Scientist: A phenylalanine sits in a loop near the end of our target, a LIM zinc-binding domain-containing protein from Acrobeloides nanus, and several side chains of our 90-residue minibinder gather around it.

The target sequence is MFCSGPTIRTCKICEDKIDVIDDKVMIEGHDLHKKCFTCAICDTQLKLGGCAEDKLLKRQFGLMYFCPTHMLLNRDQKLDLLKKRFPVLEHLD

The starting binder is SSRRARGLLRMMIVNALMRKIRRKMRRAGFRLSEGDFDRLREALRRVFGRALRKSMNLSKREVRDLTEEALREGLSPDDARRVIEILRAN

Folding the sequences together gives this model.
């Protein structure tokens, strides 16, 4: 009997392997640990149907999601808060 | 967790730097293949993903490390040099 090995799933956020026993979220073709599916600003746990992306921030900085509170902010407000969480972003063009 | 925060920051830094490098290379008339940009992205990930960064100023060690990683990925010495110049300017 010929078998291929198990598919290795890698979390798009932390880049660690997602073990078979880990809870995972599959969204828009990406695999994430459930524990890594958090708001980019406040790190609160997200769930499908209760999050949003920002198209311009995704193009600039990559994959990120926002909680119901922070998804209501405009792009500049979100970015200001991201810079509070990650001050080094102030130095990126 | 710190691993989660580090991964997110790495992604943001690398994507922002790749956009800057693409823009600066285009404006200077240099053309890298998409494969070369993939090699560069990997080199950037390795250098800029080692810790939560507090500054975008490249130390002498980081310049050396990025040069070495770019060459290991298969970028030409000239392209690696151009990238370093872009990242150190302004």
């Amino acid at each position: 009997m010929f078998c291929s090995g198990p598919t290795i799933r890698t979390c798009k956020i932390c880049e660690d392997k997602i073990d078979v026993i880990d809870d995972k979220v599959m969204i828009e073709g990406h695999d994430l640990h459930k524990k890594c599916f958090t708001c980019a600003i406040c790190d609160t746990q997200l769930k499908l149907g209760g999050c949003a992306e920002d198209k311009l921030l995704k193009r600039q900085f990559g994959l990120m999601y926002f909680c119901p509170t922070h998804m209501l902010l405009n792009r500049d407000q979100k970015l200001d808060l991201l810079k509070k969480r990650f001050p080094v972003l102030e130095h990126l063009d | 967790s710190s691993r989660r925060a580090r991964g997110l920051l790495r992604m943001m830094i690398v994507n922002a730097l790749m956009r800057k490098i693409r823009r600066k290379m285009r404006r200077a008339g240099f053309r890298l293949s998409e494969g070369d940009f993939d090699r560069l992205r990997e080199a950037l990930r390795r250098v800029f993903g080692r810790a939560l960064r507090k500054s975008m100023n490249l130390s002498k060690r980081e310049v050396r490390d990025l040069t070495e990683e770019a060459l290991r990925e298969g970028l030409s010495p000239d392209d690696a040099r151009r990238v370093i110049e872009i990242l150190r300017a302004n």

Colleague: That is the target's F86. All the structures here are models, and the binding outcomes are computed from them rather than measured.

The binder's first helix lays A5, L8, L9 and M12 against F86, within a hydrophobic patch that includes the target's F61, M64, V88 and L89. Binder arginines pair with the target's acidic E15, D16, D43 and D93. Each variant is compared with the reference, meaning the best design so far.

Scientist: What happens with L8->F in the binder's first helix and R45->K in its second?

Colleague: Together they are predicted to be harmless, with no real gain, so the starting design remains the reference. The ring of F8 keeps leucine's contacts with the target's A40 and F86 and also reaches I13 and M64. K45 preserves the salt bridge to the target's E15, although binder R10 trades that partner for D16.

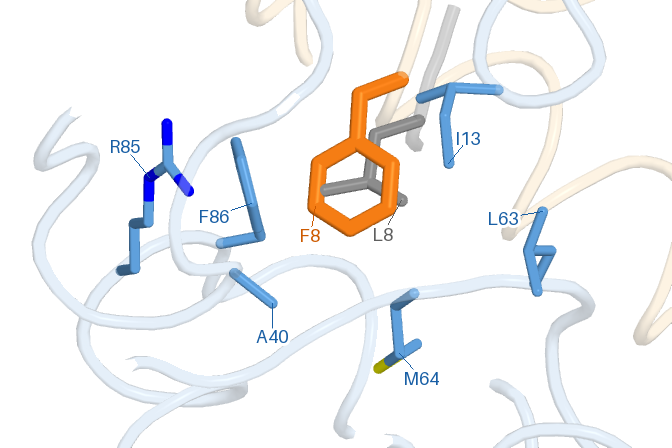
L8->F beside the target's I13, A40, M64 and F86, with the old side chain gray, the new one orange and target residues blue. Only one of the repeated predictions is pictured each time, with dashes for its possible hydrogen bonds; the discussion ignores those that don't recur across predictions.

Scientist: And G7->N in the first helix, with K60->R in the third?

Colleague: This variant is a better predicted binder and becomes the reference. Glycine only grazes the target's I13, whereas N7 has a side chain to rest against C14. Neither lysine nor arginine at 60 holds a steady contact in this model. Binder R41 also gains a salt bridge to the target's E15, and R45 engages D16 and the C14 backbone. A firmer hold on that acidic loop may explain the gain, but neither change can be credited alone.

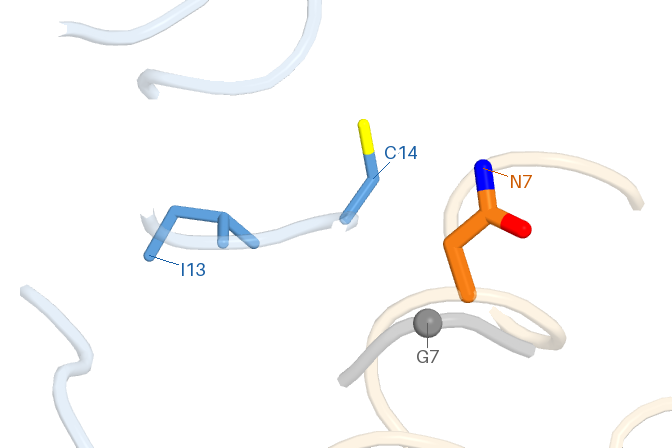
G7->N near the target's I13 and C14.

Scientist: Farther along the first helix, what about L17->V and R19->Y?

Colleague: The pair is computed to be unfavorable. The shorter V17 loses leucine's faint touch on the target's L92. Y19 still lies against the target's R59 and Q60 and removes a meeting of positive charges, but gives up arginine's hydrogen bond to the R59 backbone. Binder N7 and M11 lose some packing too.

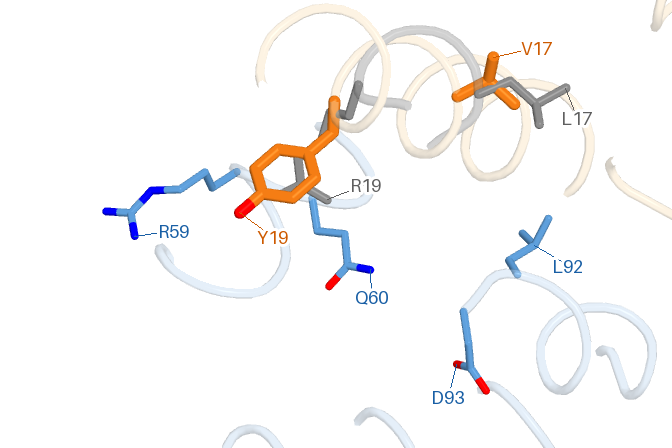
R19->Y and L17->V with the target's R59, Q60, L92 and D93.

Scientist: Suppose we take M11->E, along with K54->L in the second helix.

Colleague: That gives a poorer predicted binder. Methionine covers the target's I13, G62 and L63, while glutamate abandons that packing and puts a negative charge near the target's E15. Repulsion and lost hydrophobic cover are plausible causes. Position 54 is peripheral with either side chain.

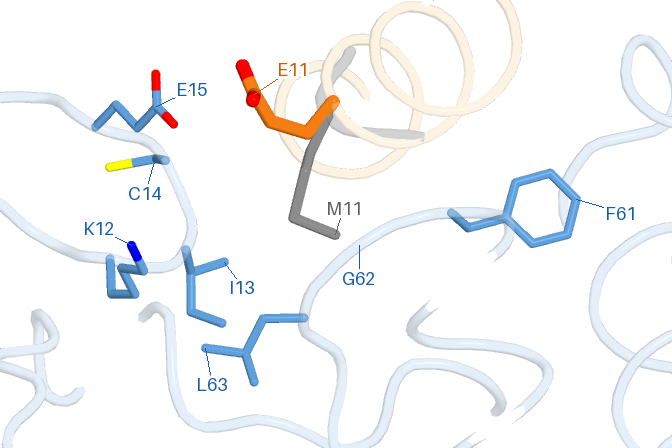
M11->E among the target's I13, E15, G62 and L63.

Scientist: How do R19->W and R45->Y fare?

Colleague: They are predicted to be harmful. W19 stays against the target's R59 and Q60 without the backbone hydrogen bond. Y45 makes no lasting contact, where arginine bridges to the target's E15 and D16 and bonds to the C14 backbone. A neutral ring cannot supply that charge pairing, which is probably part of the cost.

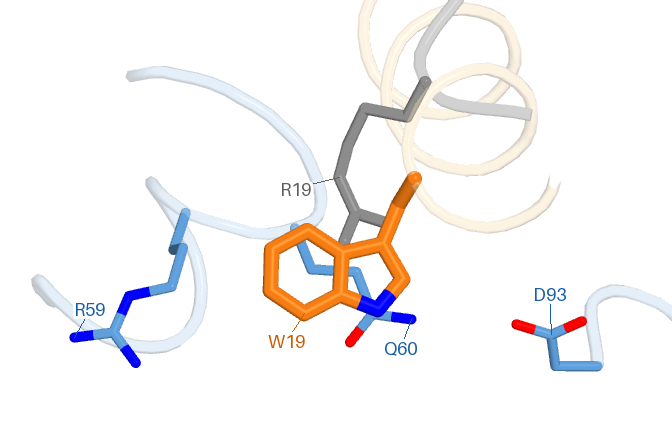
R19->W next to the target's R59 and Q60.

Scientist: What about R4->S and L9->Y, early in the first helix?

Colleague: The variant is a much poorer predicted binder. Serine reduces the salt bridge with the target's D43 to a hydrogen bond. Y9 reaches the target's F86 and V88 but not L89, and binder A5 comes away from F86. A polar anchor and the hydrophobic fit are disturbed together, so either could be responsible.

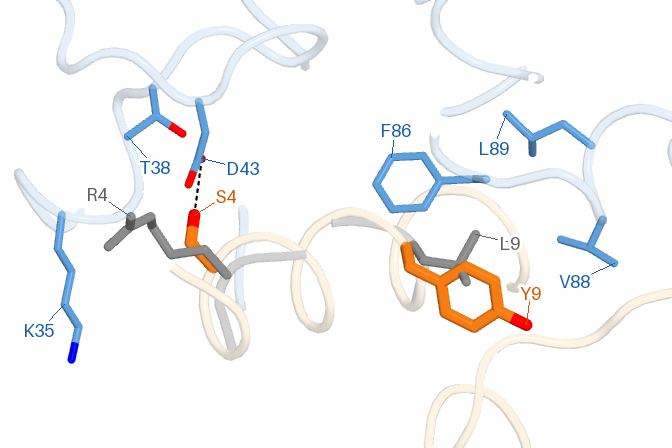
L9->Y and R4->S with the target's D43, F86, V88 and L89.

Scientist: What if L8->F comes with K54->Q?

Colleague: This combination is computed to be favorable, and it is the new reference, carrying N7 and R60 along. F8 again extends leucine's reach from the target's A40 and F86 to I13 and M64. Q54 gives up lysine's marginal contacts with the target's V88 and H91. Meanwhile binder N7 hydrogen-bonds to the target's D16, and R4 to the K35 backbone.

The ring plausibly fills the hydrophobic patch more fully. Still, it brings no net gain alongside R45->K in the starting design, so its partner change or background seems to matter.

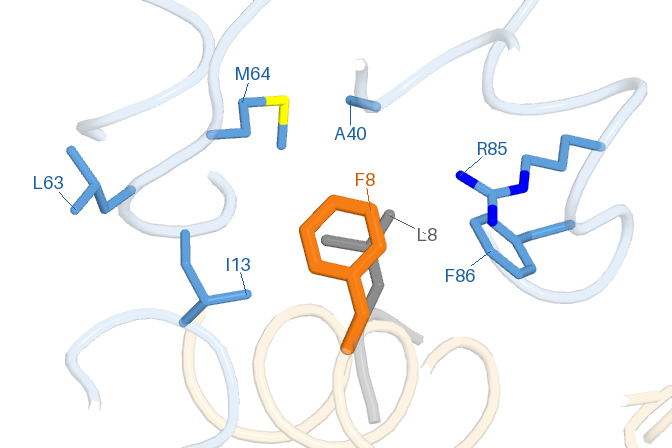
L8->F amid the target's I13, A40, M64 and F86.

Scientist: How about the neighboring methionines, with M11->F and M12->L?

Colleague: The result is a poorer predicted binder. F11 keeps the target's I13 and G62 and exchanges E15 for L63. L12 holds the target's F61, F86 and L89 but loses M64, perhaps because branched leucine lacks methionine's flexible reach. Binder N7 and K20 also lose their hydrogen bonds to the target's D16 and D93.

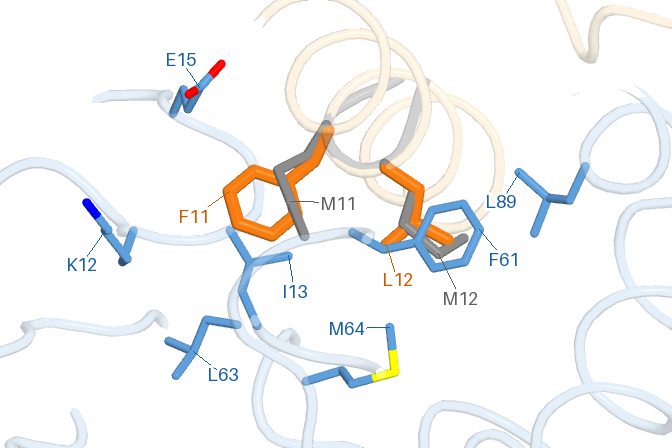
M12->L and M11->F with the target's I13, F61, L63, M64 and L89.

Scientist: In the binder's loop before the third helix, what do N57->R and S59->R do?

Colleague: They are predicted to be very harmful. The original residues merely brush the target's P87 and H91, and neither arginine finds a stable partner. Binder R10, R19 and K20 lose contacts elsewhere. The local contacts don't explain so large a drop, though added positive charge might unsettle an already basic binder.

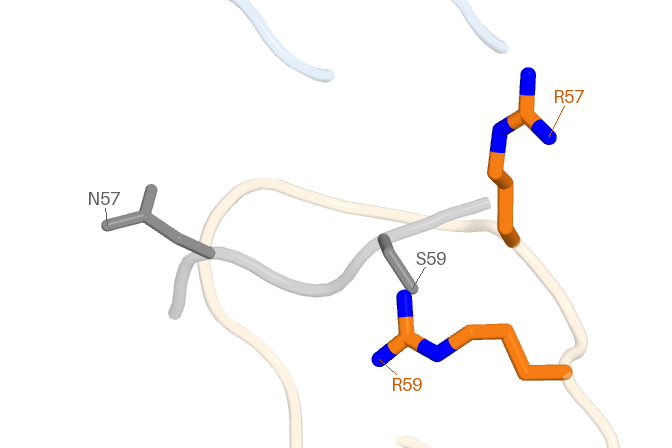
N57->R and S59->R, with the old binder laid onto the new pose and no target residue close enough to draw.

Scientist: And R45->Q with V63->A, in the third helix?

Colleague: That is computed to be strongly unfavorable. Q45 can hydrogen-bond to the target's E15, but the salt bridges to E15 and D16 are gone. As with tyrosine, removing the charge here accompanies a loss. Valine at 63 only skims the target's V88, H91 and L92, and alanine withdraws from them, possibly leaving a gap between the binder's own helices.

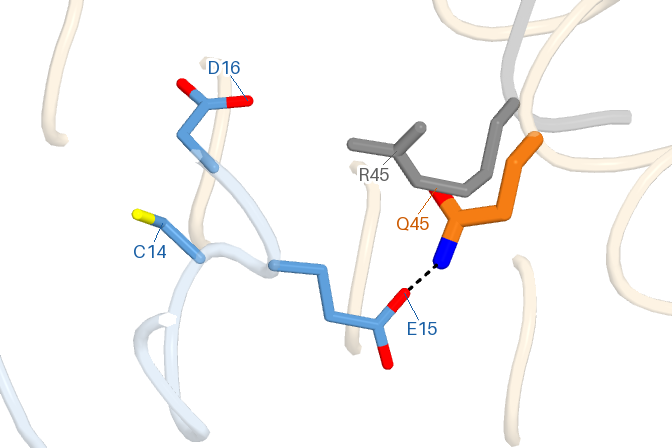
R45->Q facing the target's C14, E15 and D16.

Scientist: What if M11->F is paired with L58->Y in the binder's loop?

Colleague: Predicted binding is essentially unchanged, and the reference stands. F11 again sits on the target's I13, G62 and L63. Y58 keeps leucine's contact with the target's V88 and adds a hydrogen bond to H91 through its own backbone. Since F11 is tolerated here, suspicion for the earlier loss shifts toward M12->L.

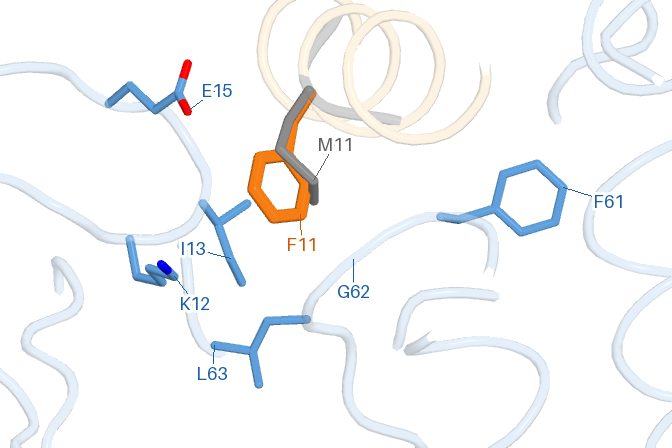
M11->F against the target's I13, G62 and L63.

Scientist: How does R19->Y do with K20->R?

Colleague: These changes are predicted to be harmless, though not helpful. Y19 packs against the target's R59 and Q60 without arginine's like charge. R20 bonds to the backbone of the target's H91, where lysine bonds to that of D93. This end of the helix seems adaptable, and tyrosine may not be what spoils the variant with L17->V, although the reference differs.

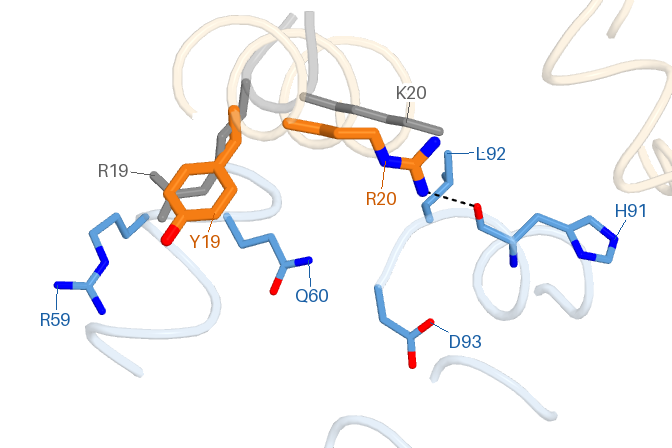
K20->R and R19->Y with the target's R59, Q60, H91 and D93.

Scientist: What about L9->W, plus R41->Y in the second helix?

Colleague: Here we get a far poorer predicted binder. Tryptophan retains only the target's F86, losing V88 and L89, which suggests it is too bulky to sit where leucine does. Y41 scarcely reaches the target's E15 and cannot form arginine's salt bridge. Binder R4 also lets go of the target's K35 and D43, so the damage is widespread.

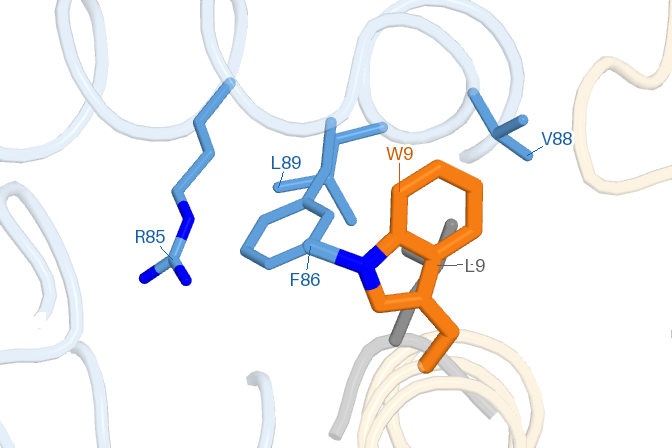
L9->W near the target's F86, V88 and L89.

Scientist: And N7->V together with V63->M?

Colleague: The computed effect is strongly unfavorable. V7 packs against the target's I13 and C14 but has no amide to hydrogen-bond with D16. M63 loses valine's light touch on the target, and binder F8 slips off the target's M64. Variants with a smaller or a larger residue at 63 both fare badly, hinting at a structural role for valine, but each also loses a polar interaction.

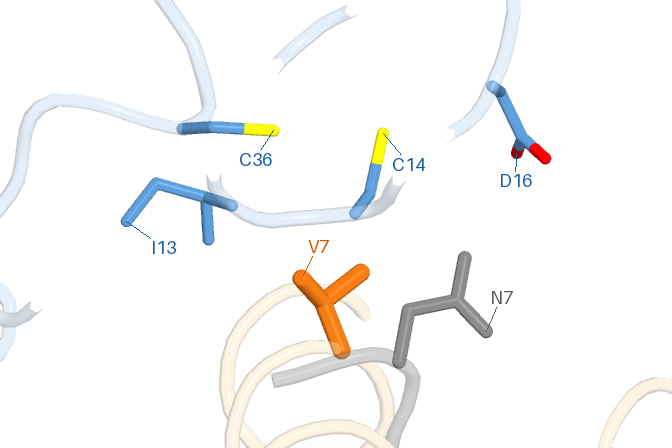
N7->V beside the target's I13, C14 and D16.

Scientist: What comes of R3->K, at the start of the first helix, with L58->F?

Colleague: They are computed to be neutral, so neither is kept. R3 lies near the target's like-charged K35, and lysine makes no persistent contact. F58 rests on the target's V88 just as leucine does. Binder A5 loses its contact with the target's F86 at no evident cost.

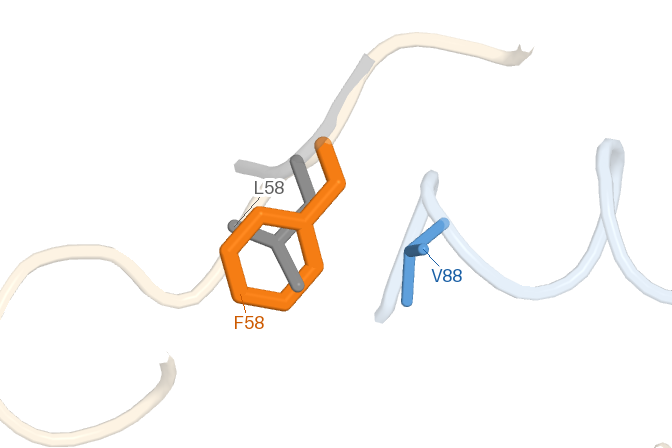
L58->F next to the target's V88.

Scientist: And L58->F combined with K20->R?

Colleague: That pair is predicted to be harmless, leaving the reference in place. R20 again moves from the target's D93 to the H91 backbone. F58 keeps the target's V88, and its backbone bonds to H91. Binder R60 gains a bond to H91 while losing one to the target's E90. Hydrogen bonds along this edge look interchangeable.

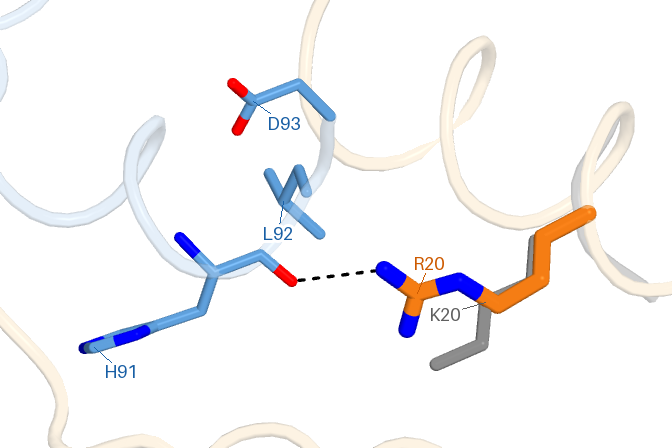
K20->R with the target's H91, L92 and D93.

Scientist: What about L9->Y with A16->G, both in the first helix?

Colleague: The variant is a poorer predicted binder. Y9 keeps the target's F86, V88 and L89 this time and even bonds to the V88 backbone. Yet binder A5 and M56 lose F86, so the ring may crowd its neighbors. Glycine removes the methyl group that fits against the target's F61 and L92, and it tends to weaken helices. Either change could account for the loss.

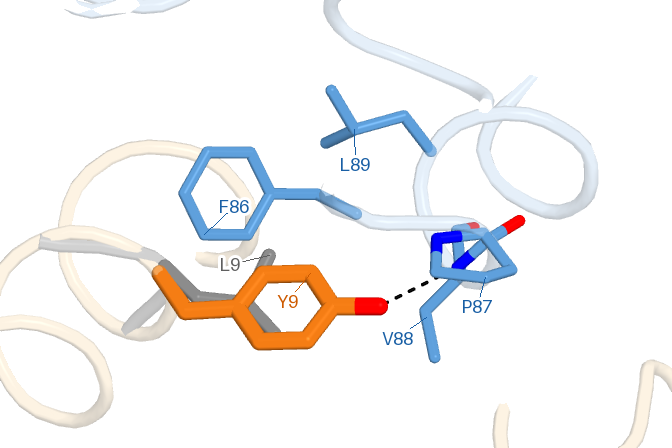
L9->Y against the target's F86, V88 and L89.

Scientist: And M12->L with R60->N?

Colleague: They are predicted to be severely harmful. L12 again misses the target's M64. N60 loses what arginine provides in this reference, a hydrogen bond to the backbone of the target's E90 and packing against H91. Binder K20 also releases the target's D93. Both variants with L12 decline, and the steeper fall here may reflect the loss of R60.

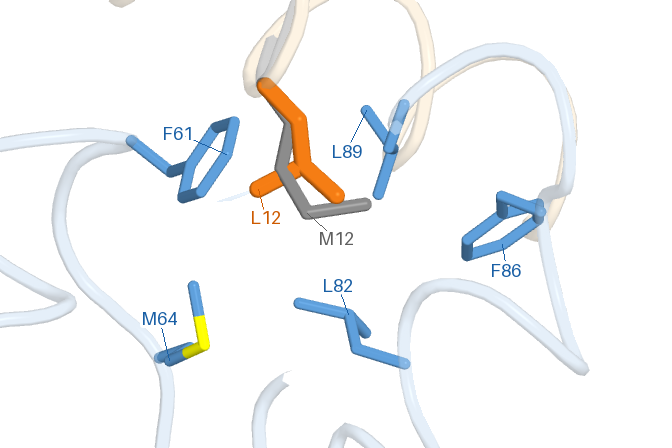
M12->L among the target's F61, M64, F86 and L89.

Scientist: Which design comes out best overall?

Colleague: The one carrying G7->N, L8->F, K54->Q and K60->R. It is a far better predicted binder than the start, with a confidently modelled interface.

Its sequence is SSRRARNFLRMMIVNALMRKIRRKMRRAGFRLSEGDFDRLREALRRVFGRALRQSMNLSRREVRDLTEEALREGLSPDDARRVIEILRAN

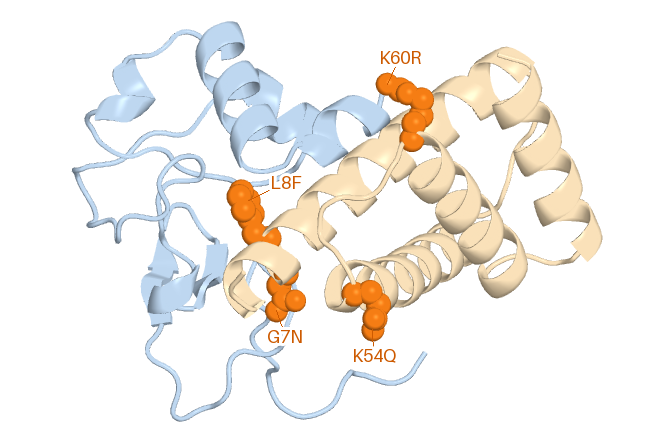
The whole final complex, with the target pale blue, the binder pale orange and side chains that differ from the start as orange spheres.

Scientist: So what does this target want from a binder?

Colleague: With the caution that the changes come in pairs, the predictions favor a helix that fits closely over the target's hydrophobic patch around F61 and F86. On the binder, that means an aromatic ring at 8, leucine at 9, a flexible methionine at 12, alanine at 16 and a hydrophobic side chain at 11.

Around that core, they favor asparagine at 7 for the target's C14 and D16, and positive side chains at 4 for D43 and at 41 and 45 for the E15 and D16 loop. Arginine at 60 suits the target's E90 and H91. Binder positions 3, 19, 20 and 58 allow some latitude.

They argue against large rings at binder position 9, a negative charge at 11, leucine at 12, neutral replacements for the salt-bridging arginines, arginines at 57 and 59 together, and resizing V63.